# Designing a minibinder for an acetyl-CoA C-acyltransferase domain protein

The surface covered by the binder is an exposed β-strand flanked by helices. It belongs to the target, an acetyl-CoA C-acyltransferase domain protein from Actinomycetes.

Target sequence: MFKDQIVDAAYAEAGIGPEDISLAEVYDLSTALELDWYEHLGLCAKGEGEQLLRSGATTVGGRVPVNASGGLACFGEAIPAQAIAQVCELTWQLRGQAGDRQVEGARVGITANQGLFGNGSSVIVAR

Starting binder, 77 residues: DNYLVAASVFADGKYFSFVLEFSEDDDDESSMSAEEFQEAIRKFDEDGSEEALEIAEAIQRLFPGEKVPAKFRIRRN

The binder's first strand pairs with target residues G120 to A126, while its second helix lies against the target helix running from I79 to R95. Every structure here, and every gain, loss or tie, is computed rather than measured.

Mutations are always in the binder. Each variant is built on and compared with the reference, the best design so far.

## The paired strand and the helix beside it

Q: What does S8W/E54L do to the binder's predicted affinity?

A: It lowers it. W8 keeps serine's backbone pairing with target S122 and reaches target E13, while L54 touches target P80 and I84 as glutamate did. Binder S17 and R73 lose hydrogen bonds to target E13, so the bulky indole may be disturbing its neighbours.

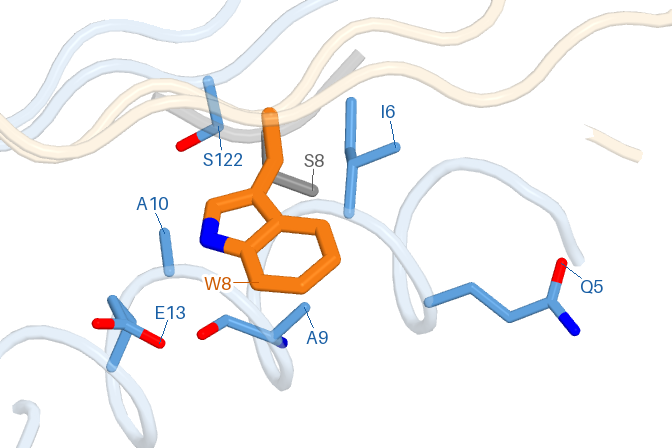
S8W beside target I6, A9, A10 and E13, with the old side chain gray, the new one orange and target residues blue. Here and below, any dashes link polar atoms that lie close in one sampled model; the text follows the consensus of the predictions, so the two can differ.

Q: Is A7G/E54F a good or a bad idea for predicted binding?

A: Neither, as binding holds steady. Glycine gives up alanine's packing against target V123, and binder S8 loses some contacts. F54 still covers target P80 and I84, a nonpolar patch that seems able to accommodate a ring.

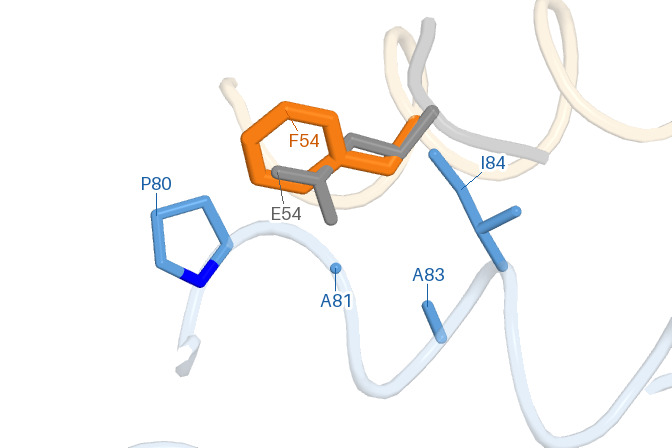
E54F with target P80, A83 and I84.

Q: Is the modelled binding of A7I/E57I stronger or weaker?

A: About equal. I7 rests on target V123 just as alanine did, and position 57 makes no lasting contact with either side chain. Binder I55 and I59 gain packing while E51 and E54 lose some, so the shifts may cancel.

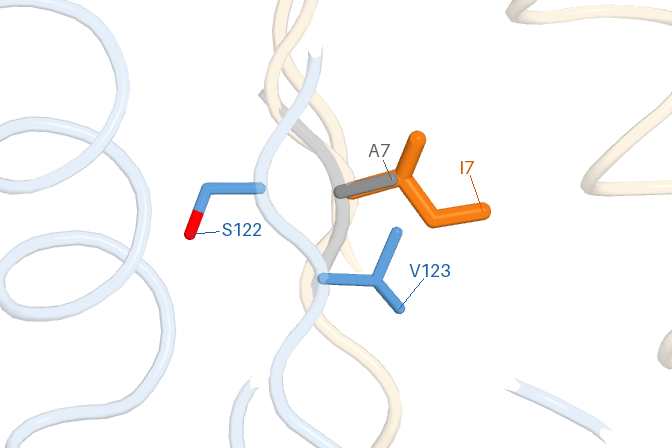
A7I next to target S122 and V123.

Q: Is Y15F/E54I predicted to outperform the reference?

A: No, it is on par. F15 stays against target Q5 and I6 and adds target F2, suggesting that the tyrosine hydroxyl is dispensable. I54 keeps target P80 but lets go of I84.

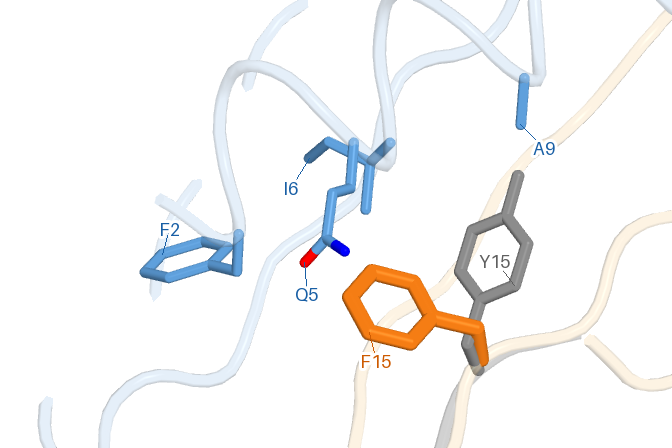
Y15F among target F2, Q5, I6 and A9.

## The ends of the strand and the start of the helix

Q: How does L4R/F10Q affect predicted affinity?

A: Affinity falls. Both positions keep their backbone pairing, and the new side chains form hydrogen bonds to the target backbone, R4 at E13 and Q10 at G118. Q10 still touches target F2 but loses the ring's packing on G118. The new bonds may not repay the loss of hydrophobic surface.

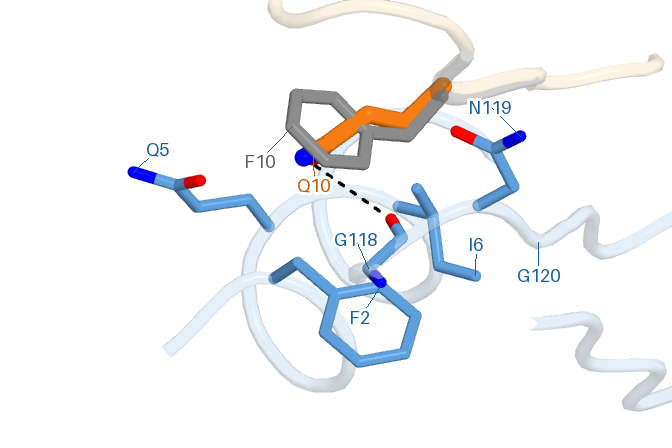
F10Q near target F2, G118 and G120.

Q: Does E21D/E51I help or hurt computed binding?

A: It helps, and this variant becomes the reference. Position 21 has no stable target contact before or after. E51 lay against target A83 and hydrogen-bonded to target N113 and S121, whereas I51 only grazes target N119 and S121. The contacts do not explain the gain. Removing a partly buried charge could be responsible, but neither mutation is tested alone.

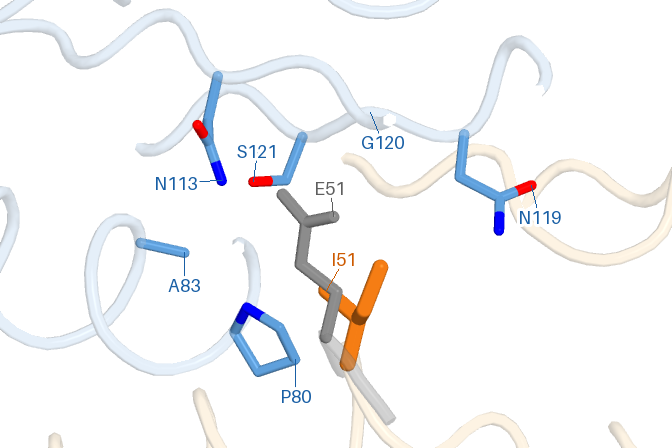
E51I with target A83, N113, N119 and S121.

## The far end of the helix and the strand's turn

Q: Which word fits the predicted binding of V5S/L62A, stronger or weaker?

A: Weaker, by a wide margin. Serine loses valine's packing on target V125. A62 keeps target T91 and the backbone hydrogen bond to target R95, but cannot reach V87 or C88. Stripping nonpolar bulk from two places at once probably leaves the interface poorly filled.

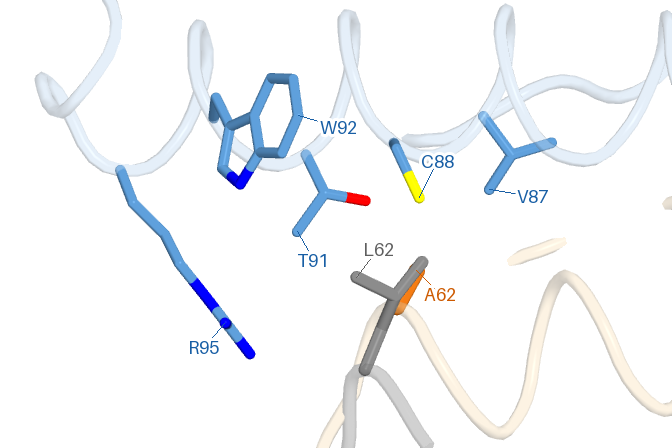
L62A facing target V87, C88, T91 and R95.

Q: Is D12A/L62T expected to bind better than the reference?

A: No, about as well. A12 lacks the backbone hydrogen bond that D12 made to target N119. T62 holds target C88, T91 and R95, and binder A58 picks up the contact with target V87 that leucine made. A medium-sized side chain apparently can suffice here.

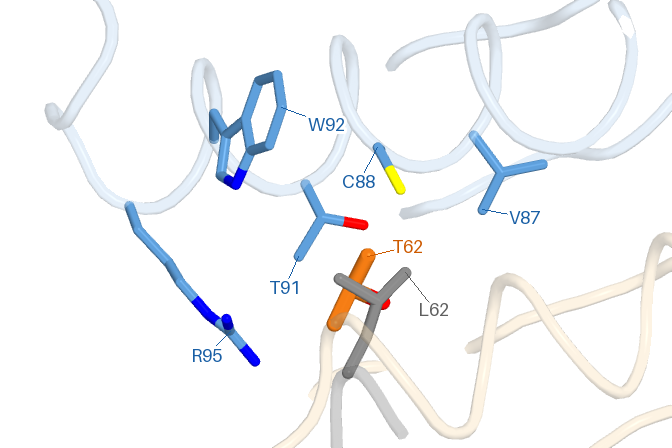
L62T facing target V87, C88, T91 and R95.

Q: What happens to predicted affinity with D12Q/I59Q?

A: It drops sharply. Q12 loses the bond to target N119, but so did A12 without an overall penalty. That points tentatively to position 59, where glutamine loses isoleucine's light touch on target V87. So small a change explains little, though I59 may also support the binder's own core.

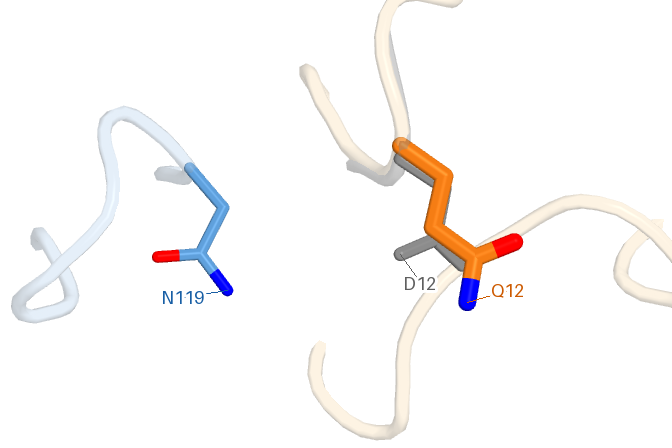
D12Q beside target N119.

Q: Is L4P/L62V good or bad for modelled binding?

A: Very bad, and no reliable bound arrangement emerges. In the reference, L4 leans on target A14 and pairs with target A126, while L62 covers target V87, C88 and T91. Proline has no backbone NH and distorts strands, making it the likelier cause, since threonine, shaped like valine, is tolerated at 62.

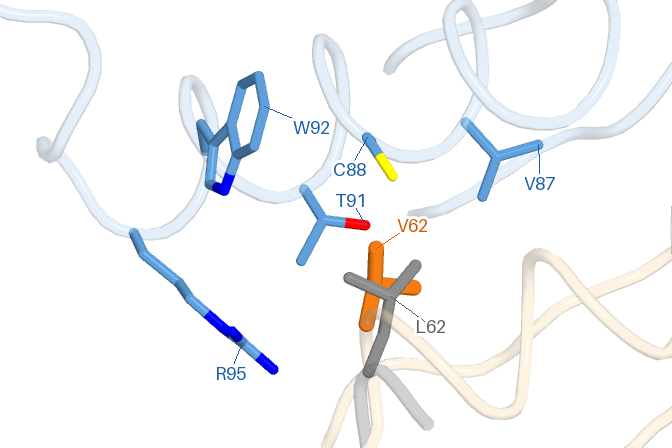
Position 62, site of L62V, with target V87, C88, T91 and R95.

## The rim and the middle of the interface

Q: Does Y3D/E54Q make predicted binding stronger or weaker?

A: Weaker. Y3 spans target L94 and R127, but aspartate touches only R127. Q54 keeps target I84 and loses P80, and binder F63 leaves target T91. A negative charge near the arginine appears to be a poor trade for a broad ring, though Q54 may share the cost.

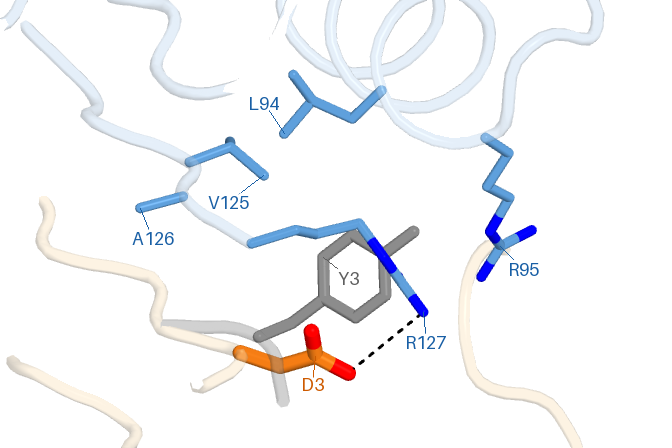
Y3D near target L94 and R127.

Q: Does F10H/L62Y beat the reference in predicted binding?

A: No, it underperforms. Like glutamine earlier, H10 still meets target F2 but swaps packing on target G118 for a hydrogen bond. Y62 keeps target C88, T91 and R95 and loses V87. Both variants with a polar residue at 10 fall behind, hinting that phenylalanine suits this spot.

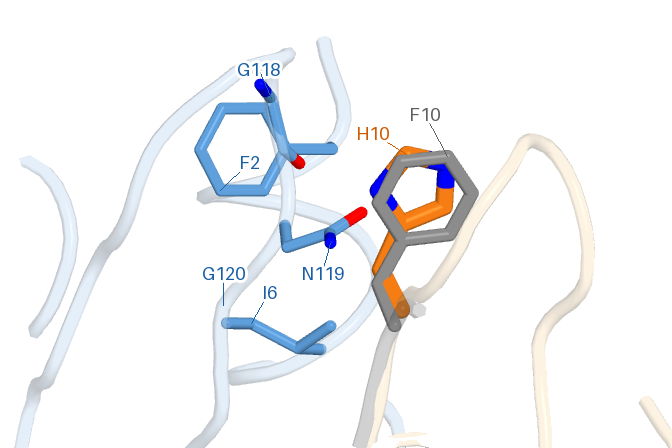
F10H near target F2, G118 and G120.

Q: What does S8A/I51Q do to computed affinity?

A: Nothing meaningful. A8 retains the pairing with target S122 and packing on target I6, while shedding serine's hydrogen bond to I6 and its contacts with target A9 and A10. Q51 only brushes target I79 and N119. This suggests that neither the serine hydroxyl nor a hydrophobic residue at 51 is essential.

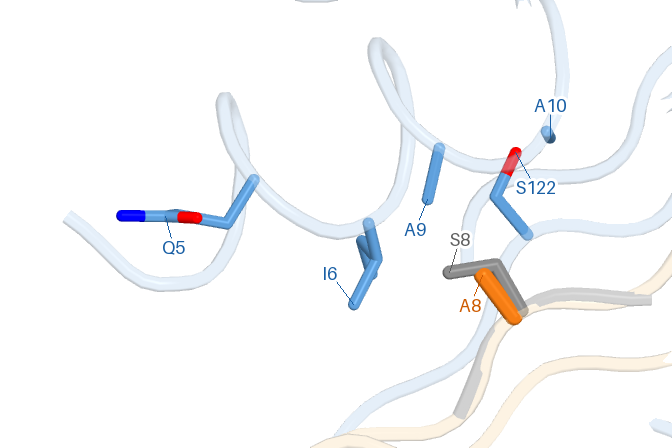
S8A with target I6, A9, A10 and S122.

Q: Is Y3K/E54D a good or a bad move for predicted binding?

A: A bad one, as binding drops. K3 loses target L94 and scarcely meets R127, whose charge it shares. The shorter D54 keeps target I84 but misses P80. With either charge at position 3 faring poorly, lost aromatic packing is a plausible cause, although both variants also lose target P80 and the contact of binder F63 with target T91.

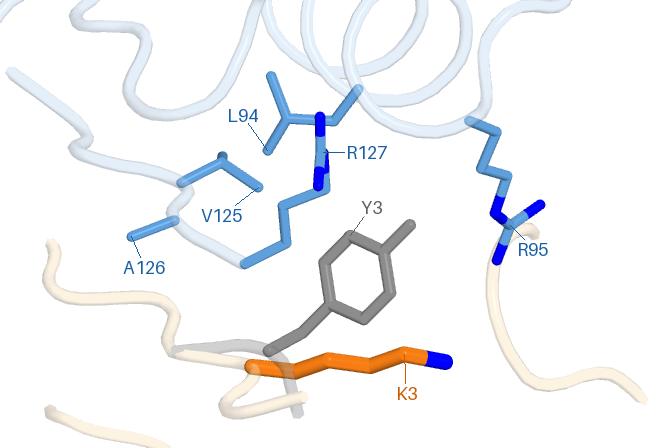
Y3K near target L94, A126 and R127.

Q: Should S17P/L62Y be expected to bind more strongly or more weakly?

A: More weakly. P17 loses serine's hydrogen bond to target E13 and probably strains the binder's second strand, as nearby S8 also loses contacts. Y62 this time leaves target V87, C88 and T91 and only skims R95, so both parts of the interface loosen.

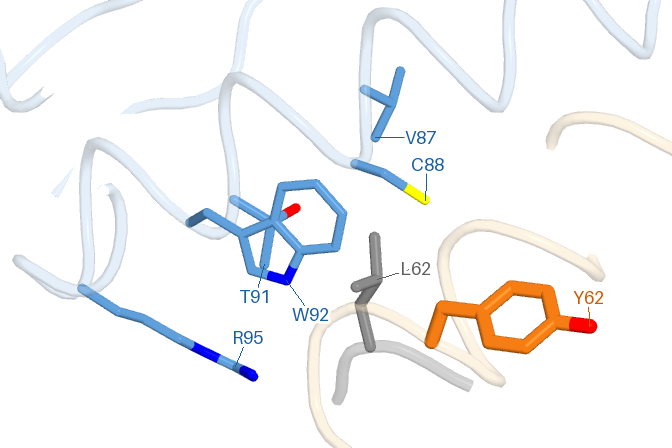
L62Y with target V87, C88, T91 and R95.

Q: Is S8D/A11Q predicted to outperform the reference?

A: Yes, by a large margin, and it becomes the reference. D8 keeps the pairing with target S122 and the packing on target I6, A9 and A10, while its side-chain hydrogen bond moves from the backbone of I6 to that of A10. Q11 settles against target N119, which alanine hardly reached. That added contact may matter, but D8 also brings a negative charge close to target E13, and the two effects cannot be separated.

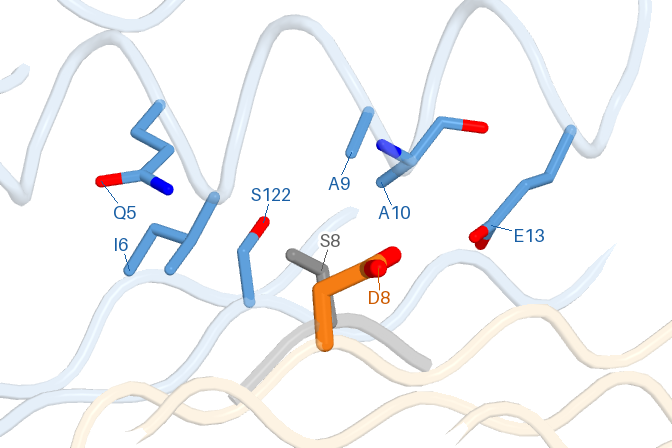
S8D with target I6, A9, A10, E13 and S122.

## The whole interface

The best design carries S8D/A11Q/E21D/E51I. It is predicted to bind far better than the starting binder, with a confidently modelled interface.

Final sequence: DNYLVAADVFQDGKYFSFVLDFSEDDDDESSMSAEEFQEAIRKFDEDGSEIALEIAEAIQRLFPGEKVPAKFRIRRN

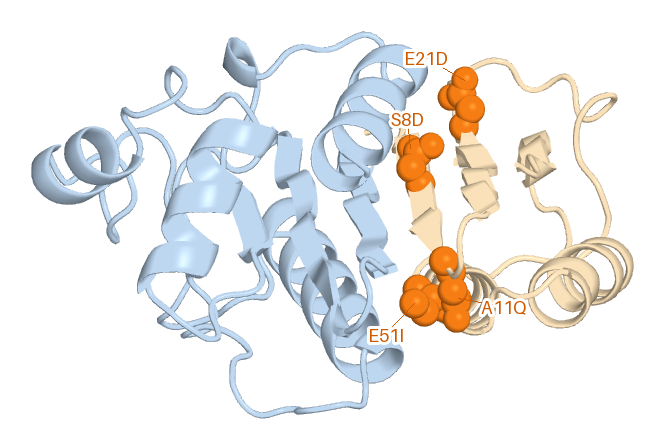
The final complex, with the target pale blue, the binder pale orange and side chains that differ from the start as orange spheres.

## What this target wants

The predictions favor an unbroken binder strand whose positions 4, 6, 8 and 10 pair with target A126, I124, S122 and G120. Around it they favor nonpolar side chains: binder Y3 over target L94 and R127, L4 on target A14, V5 toward target V125, and F10 against target F2. Aspartate at 8 with glutamine at 11 is the best combination tried.

On the binder's helix, they favor an uncharged residue at 51, isoleucine at 59, and leucine or threonine at 62 against target C88 and T91. Position 54 accepts glutamate, phenylalanine or isoleucine, all of which reach target P80. Positions 7, 15 and 57 also tolerate the changes tried.

The models argue against proline in the strands, tryptophan at 8, charge at 3, polar replacements at 5, 10 or 59, and alanine or tyrosine at 62. Because every variant changes two residues, these preferences remain inferences.